The target is an FBD domain-containing protein with this sequence: MSNIKSLHLSPDSLEVFYFCCDSLPVLNKLLNLSIESDEEKGWQVMPRLLNNSPNLQTLVIKGLVHRVTDKCGDACACICEKERETLCCLSKCRVKVLEISGYGGSRGELKQMRHFLGKLECLEAVRVCVEEDSNYLRANLMTLPRVSSKCDIRFI

The starting design is a 65-residue minibinder: MIEVYTFSFNRPFSFKDDRELIQSIIDFFLGDDDDDDDDDDDIEVHIDFDRNGQYIDLIRIRRRR

Structure prediction before any mutation:
Amino acid sequence: MSNIKSLHLSPDSLEVFYFCCDSLPVLNKLLNLSIESDEEKGWQVMPRLLNNSPNLQTLVIKGLVHRVTDKCGDACACICEKERETLCCLSKCRVKVLEISGYGGSRGELKQMRHFLGKLECLEAVRVCVEEDSNYLRANLMTLPRVSSKCDIRFI
Amino acid sequence: MIEVYTFSFNRPFSFKDDRELIQSIIDFFLGDDDDDDDDDDDIEVHIDFDRNGQYIDLIRIRRRR
């Protein structure tokens, strides 16, 4: 039983958790999960982390760009639909706060944000830190459909 | 209180050969805490491998609420 309330994982650590750990403990008290992304590193562990963190409130993603693999489940917008059905994590996730840093407004990043906003039913706040602010970036994000009626998107 | 642990490898770790060691390290830091089952402390853990996979830095921060 873990008493950890906050966990931060570097990009290499995400891959180590996936490839080197056969099991993760259930993180019943985890409220805050922070991950760093790297274009050379995958998100394959994300379904396990989210499914093992039933009380998670805040998800911080430092960079949306990552290595796309067929094992990310429904965490990644680019995964085929068969893998999404097998590794459901976002549809069960009750996160209230999503914070994204390093947002550059690329097509892939926008697709990933659309995916998060369409799956995270309990969102109350989305905080986006942009690299270079522009009305175009803001407009593209503000027009995305949101499954959560309470979701408020702010730029920080 | 801040506790810092570093586990060093003489070579880049192997996903296949070092699984049990790495699992044990992760279980140690994500597992049970002996001295605070339900108290007011906020425990925050940061896990970071170096770029070559030669060490793991673990930072465990205990803060009173």
């Amino acid at each position: 039983m873990s008493n950890i309330k906050s966990l931060h994982l570097s990009p290499d650590s995400l891959e180590v958790f996936y490839f080197c750990c056969d099991s993760l403990p259930v993180l019943n008290k985890l409220l805050n999960l922070s991950i760093e992304s790297d274009e050379e590193k995958g998100w394959q562990v994300m379904p396990r982390l989210l499914n093992n963190s039933p009380n998670l409130q805040t998800l911080v993603i430092k960079g949306l760009v990552h290595r796309v693999t067929d094992k990310c489940g429904d965490a990644c917008a680019c995964i085929c639909e068969k893998e999404r059905e097998t590794l459901c994590c976002l549809s069960k996730c009750r996160v209230k706060v999503l914070e994204i840093s390093g947002y550059g407004g690329s097509r892939g990043e926008l697709k990933q944000m659309r995916h998060f906003l369409g799956k995270l039913e309990c969102l109350e706040a989305v905080r986006v830190c942009v690299e270079e602010d522009s009305n175009y970036l803001r407009a593209n994000l503000m027009t995305l459909p949101r499954v959560s009626s309470k979701c408020d998107i702010r730029f920080i | 209180m801040i506790e810092v642990y570093t586990f060093s490898f003489n070579r880049p770790f192997s996903f296949k050969d070092d699984r049990e060691l790495i699992q044990s390290i992760i279980d140690f830091f994500l597992g049970d805490d002996d001295d605070d089952d339900d108290d007011d402390d906020d425990i925050e853990v940061h896990i970071d491998f170096d770029r070559n996979g030669q060490y793991i830095d673990l930072i465990r921060i205990r803060r009173r609420r």

The site combines a target strand (S6 to L9), a neighboring helix bearing V16, F17, F19 and C20, and nearby loops. The binder's second strand pairs with the target strand through backbone hydrogen bonds from I43, V45 and I47, while its helix lays I22, I26 and L30 against the target. All structures and outcomes here come from computation, not measurement. Residues belong to the binder unless marked as the target's.

Trial 1, D41→R + D48→N, gives a large predicted loss against the start. N48 lacks the hydrogen bond D48 makes to target S10, and R41 takes over backbone pairing with target K5 from I43. The strand pairing appears to shift, so either change could be costly.

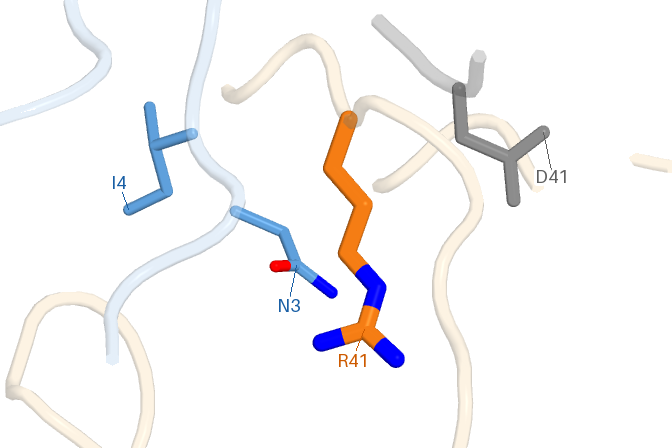
D41→R near target N3 and I4, with the old binder laid onto the new pose, the old side chain gray, the new one orange and target residues blue. Here and below, any dashes link polar atoms that lie close in one sampled model; a bond that most other predictions lack is treated as absent in the text.

Trial 2 tries L30→Y + V45→L, and the predicted loss is large. Both original side chains rest on target I4, and the variant cannot be placed reliably. Enlarging them together may crowd that patch.

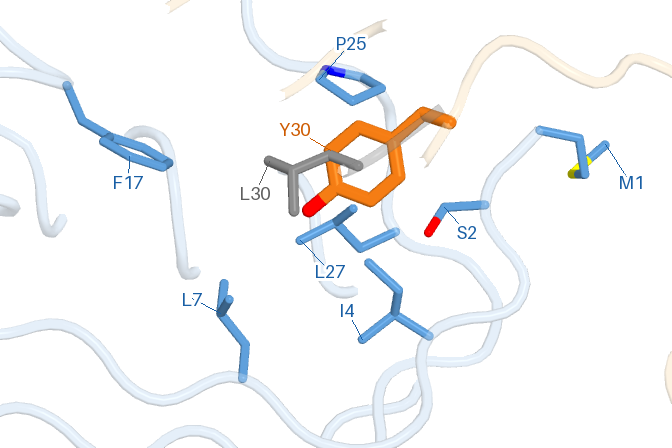
L30→Y, laid onto the earlier pose, near target I4, L7, F17 and P25.

In trial 3, F15→L + F28→D brings a large predicted loss, with no dependable model of the complex. F15 normally covers target F19 and C20. F28 has no regular target contact, so a charge there might instead unsettle the binder's fold.

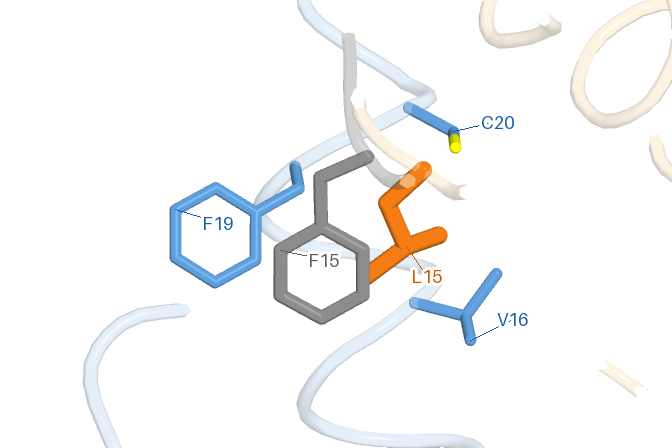
F15→L beside target V16, F19 and C20.

Trial 4, H46→F + R51→L + I59→T, yields a predicted gain. Where R51 only grazes target D12, L51 forms a backbone hydrogen bond to it and lies against both it and target V16. F46 keeps a ring on target H8, and position 59 stays outside the interface. Added nonpolar contact may help, but no change is isolated. All three carry forward.

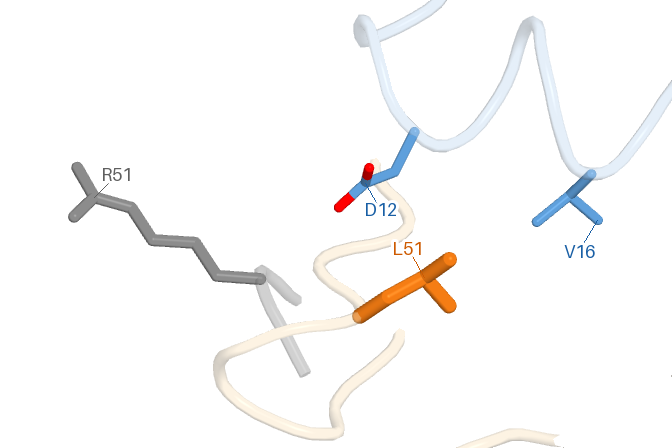
R51→L beside target D12 and V16.

Trial 5 makes D42→V + I47→G, a large predicted loss against the best design so far. Glycine preserves the strand's backbone bonds but has no side chain to bury against target L7, L9 and F17. V42 also forfeits a salt bridge to target K5. Backbone pairing alone seems insufficient.

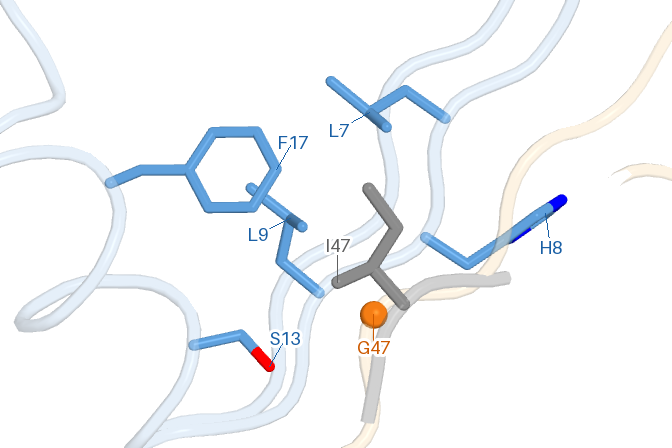
I47→G near target L7, L9 and F17.

With R19→Y + D42→W + F49→Y, trial 6 suffers a large predicted loss. Aromatic rings replace the charged partners of target D22 and K5, and the ring against target V16 acquires a hydroxyl. The variant's position is too uncertain to show which matters.

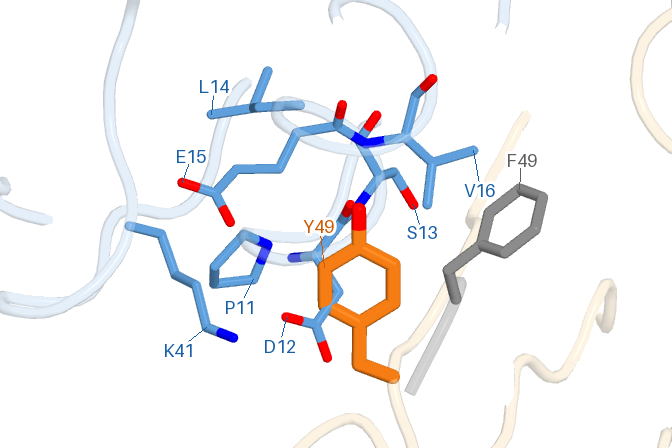
F49→Y, laid onto the earlier pose, near target D12, S13 and V16.

Trial 7, F15→L + R19→H, produces a predicted loss. L15 still reaches target V16, F19 and C20. The shorter, mostly neutral H19 gives up the salt bridge to target D22, and its hydrogen bond moves from the backbone of target F19 to that of target C20. Arginine's reach and charge may suit this spot better.

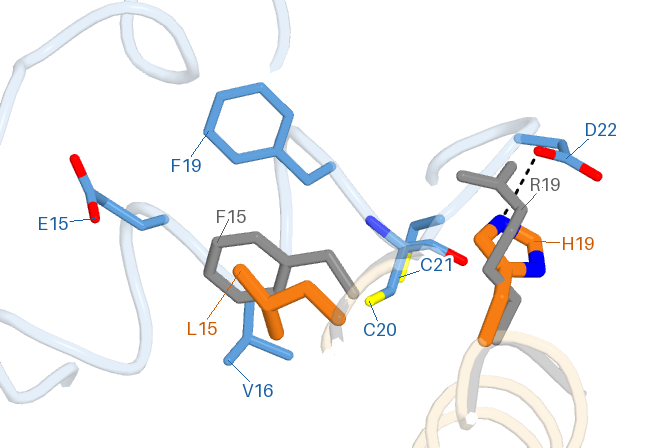
R19→H + F15→L near target V16, F19, C20 and D22.

Trial 8 combines R19→M + I43→Q + L51→V for a large predicted loss, and no reliable arrangement emerges. Methionine cannot reproduce arginine's salt bridge, glutamine brings a polar group to a position facing target I4, and valine shortens the side chain beside target V16. Any of these could contribute.

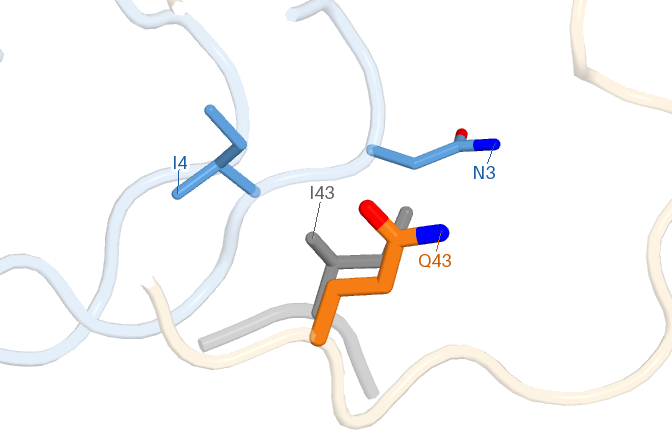
I43→Q beside target N3 and I4.

For trial 9, F15→H + I47→S + D50→E, the result is a large predicted loss. The binder's placement is unresolved, but two side chains that cover hydrophobic target surface have become polar, a plausible cause. E50 retains the negative charge that D50 holds near target D12.

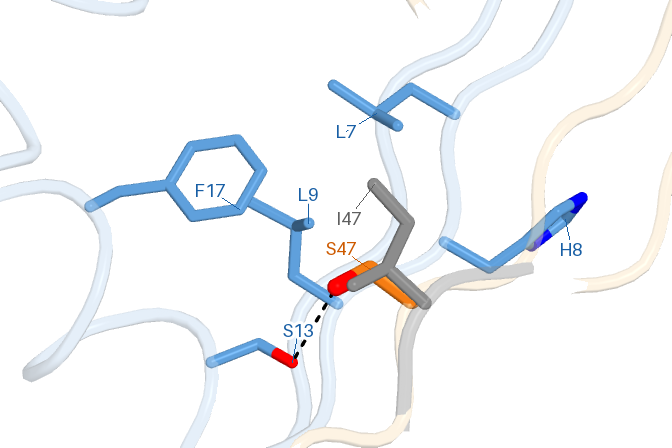
I47→S near target L7, L9 and F17.

Trial 10, F49→T + N52→Y, incurs a large predicted loss. T49 still touches target D12, S13 and V16 but loses its backbone hydrogen bond to target S13, and probably buries less surface than the ring. Position 52 only brushes target D12 in either form.

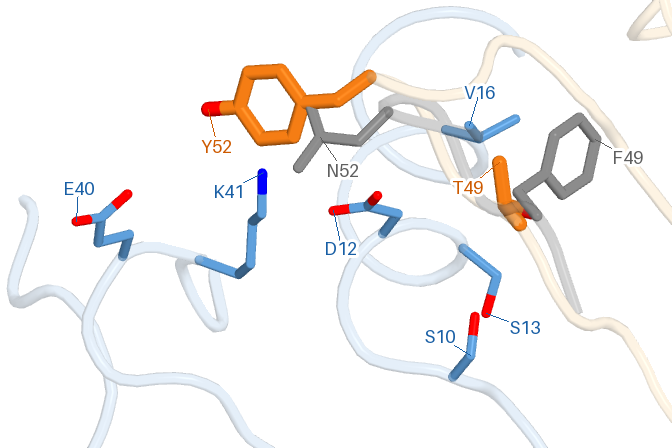
F49→T + N52→Y near target S10, D12, S13 and V16.

In trial 11, V45→L + R60→K earns a predicted gain, and both changes are kept. L45 meets target I4 and L7 as valine does, while position 60 has no lasting target contact. Leucine may fill the space better, though the contacts do not establish this. Its acceptance here points toward L30→Y, alone or in combination, as the trouble in trial 2.

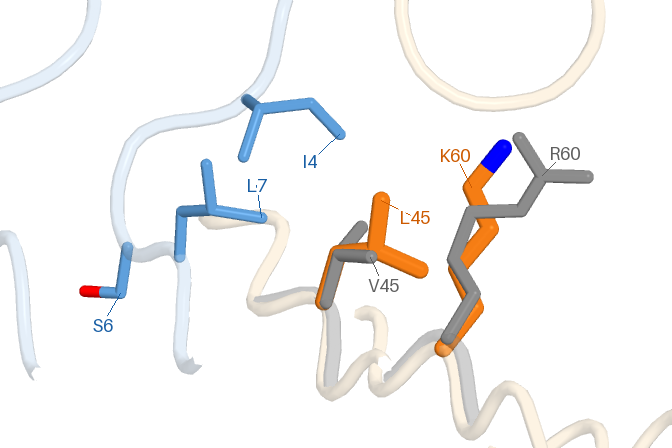
V45→L + R60→K, with target I4, S6 and L7.

Trial 12 introduces D48→S + F49→Y, at a large predicted loss. S48 no longer engages target S10, and Y49 stays against target D12 and V16 but loses the backbone bonds to target S10 and S13. This end of the strand appears sensitive even to modest changes.

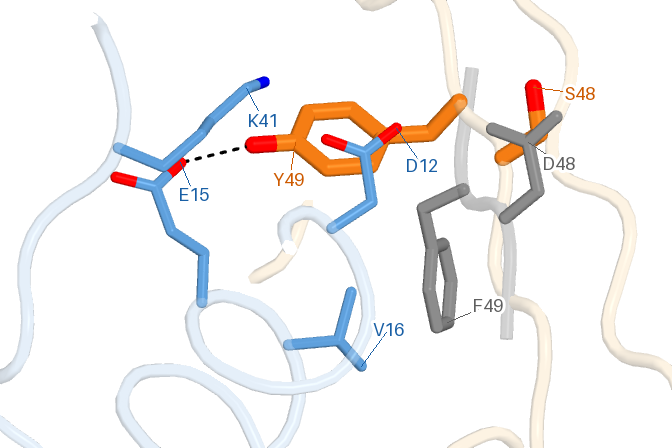
F49→Y + D48→S near target D12, E15 and V16, with the old binder laid onto the new pose.

Trial 13, F46→Y + L51→R, leaves predicted binding essentially unchanged, and neither change is kept. Tyrosine lies on target H8 as phenylalanine does. R51 retains the backbone bond to target D12 without leucine's packing, which suggests that this packing was not the main source of the gain in trial 4.

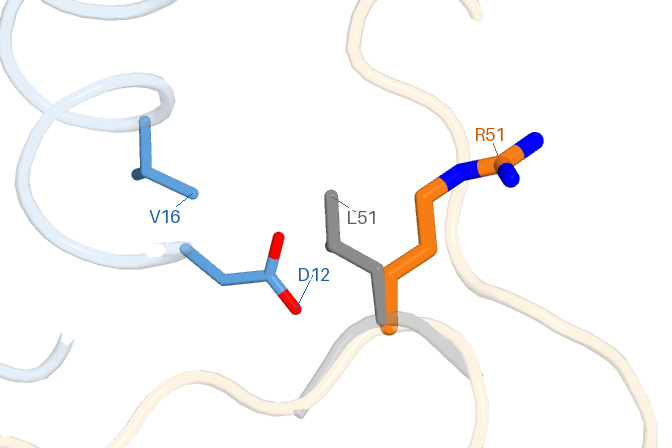
L51→R beside target D12 and V16.

Trial 14 applies F29→L + L30→G + L51→N, and a large predicted loss follows. G30 surrenders leucine's contacts with target L7, F17 and P25 and its backbone bond to target S2. Glycine may also loosen the helix. L29 loses only a glancing touch on target I4, while N51 keeps just the backbone bond to target D12.

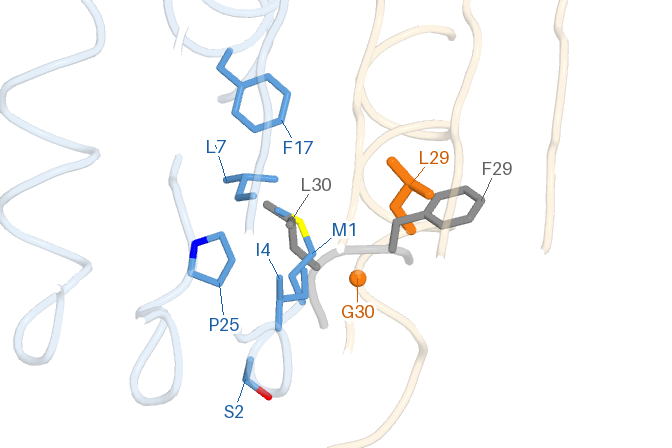
L30→G + F29→L near target S2, I4, L7, F17 and P25.

In trial 15, D36→L + F46→S leads to a large predicted loss and an ill-defined complex. D36 has no persistent target contact in the best design so far, whereas F46 rests on target H8. Removing that ring is a plausible cause, though the loop change may also matter.

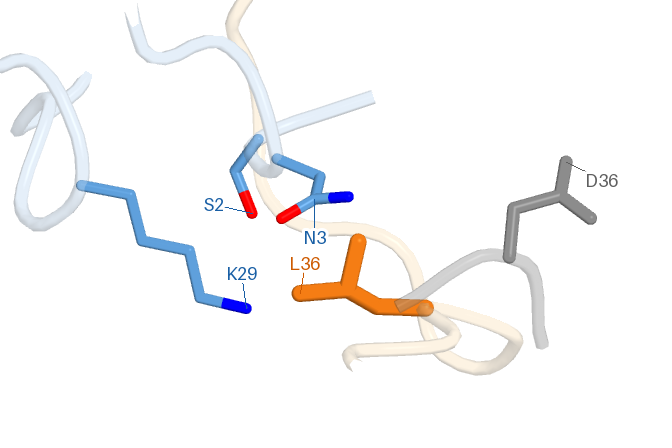
D36→L near target S2, N3 and K29.

Trial 16, K16→E + L58→I, delivers a predicted gain, and both changes carry forward. Neither position holds a target contact before or after. Elsewhere, F15 picks up target E15, while Q23 lets go of target C21, D22 and S23. These contacts do not explain the improvement.

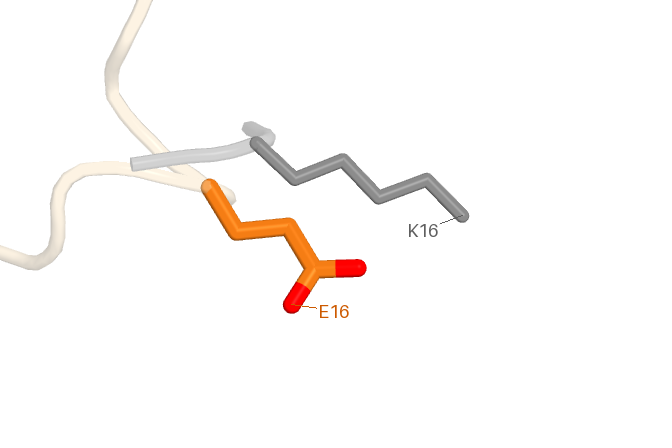
K16→E, with no target residue close enough to be drawn.

With E44→N + D48→L, trial 17 shows a predicted loss. N44 trades glutamate's hydrogen bond to target H8 for one to target S6. L48 still touches target S10, but its nonpolar side chain cannot accept the serine's hydrogen bond.

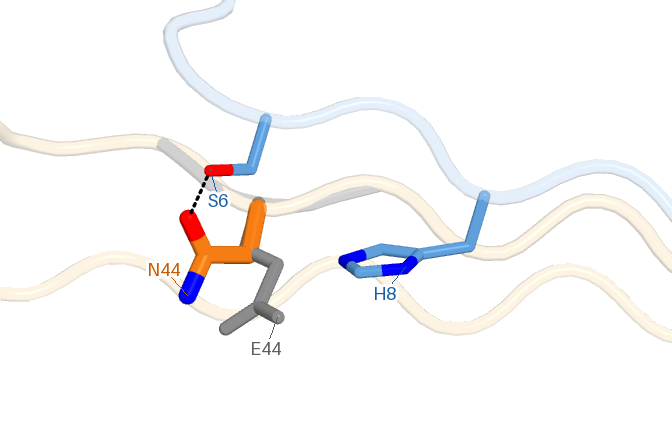
E44→N beside target S6 and H8.

Trial 18, D48→E + D50→E, results in a large predicted loss. E50 eases the close approach of like charges at target D12, but E48 misses the hydrogen bond to target S10. Since both charges are preserved, side-chain length seems to matter.

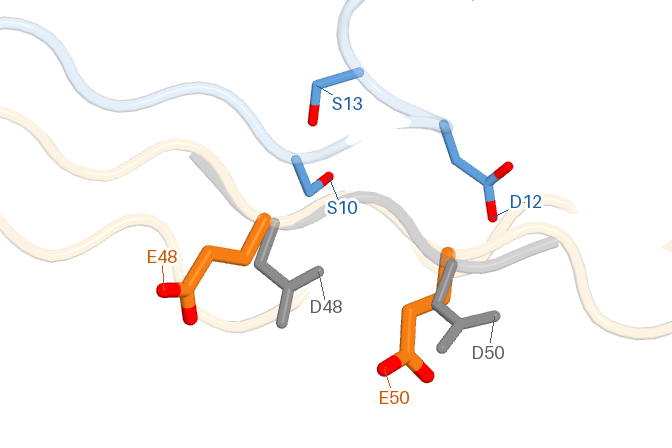
D48→E + D50→E near target S10, D12 and S13.

The best design overall comes from trial 16 and represents a large predicted gain over the start, with a confidently modelled interface. It carries K16→E + V45→L + H46→F + R51→L + L58→I + I59→T + R60→K.

Its sequence is: MIEVYTFSFNRPFSFEDDRELIQSIIDFFLGDDDDDDDDDDDIELFIDFDLNGQYIDITKIRRRR

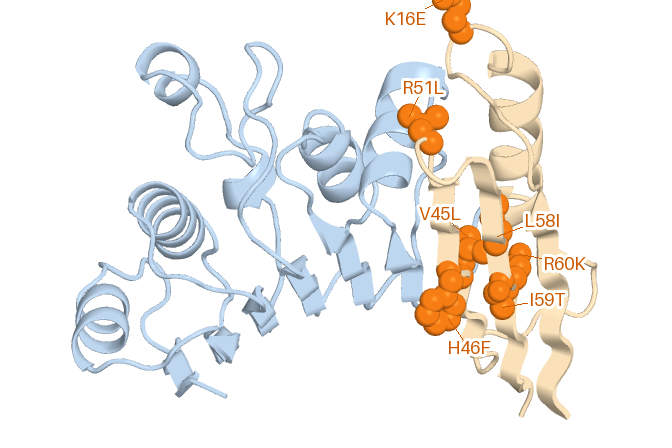
The final complex, with the target pale blue, the binder pale orange and side chains that differ from the start as orange spheres.

The predictions favor a binder that pairs with the target's strand and covers the hydrophobic surface beside it. Because changes always came in groups, each preference is an inference. The strand is best served by aliphatic I43, L45 and I47 against target I4, L7, L9 and F17, phenylalanine or tyrosine at 46 over target H8, and phenylalanine at 49 against target V16. Aspartate is favored at 48: asparagine, serine, leucine and glutamate all lose the hydrogen bond to target S10, and all accompany predicted losses.

Beyond the strand, the predictions favor keeping hydrophobic F15 on the target helix, leucine at 30 beside target F17, and arginine at 19 reaching the backbone of target F19. Position 51 appears to accept leucine or arginine. The changes to avoid are small or polar replacements at the hydrophobic positions, glycine or tyrosine at 30, threonine or tyrosine at 49, and even conservative substitutes for D48.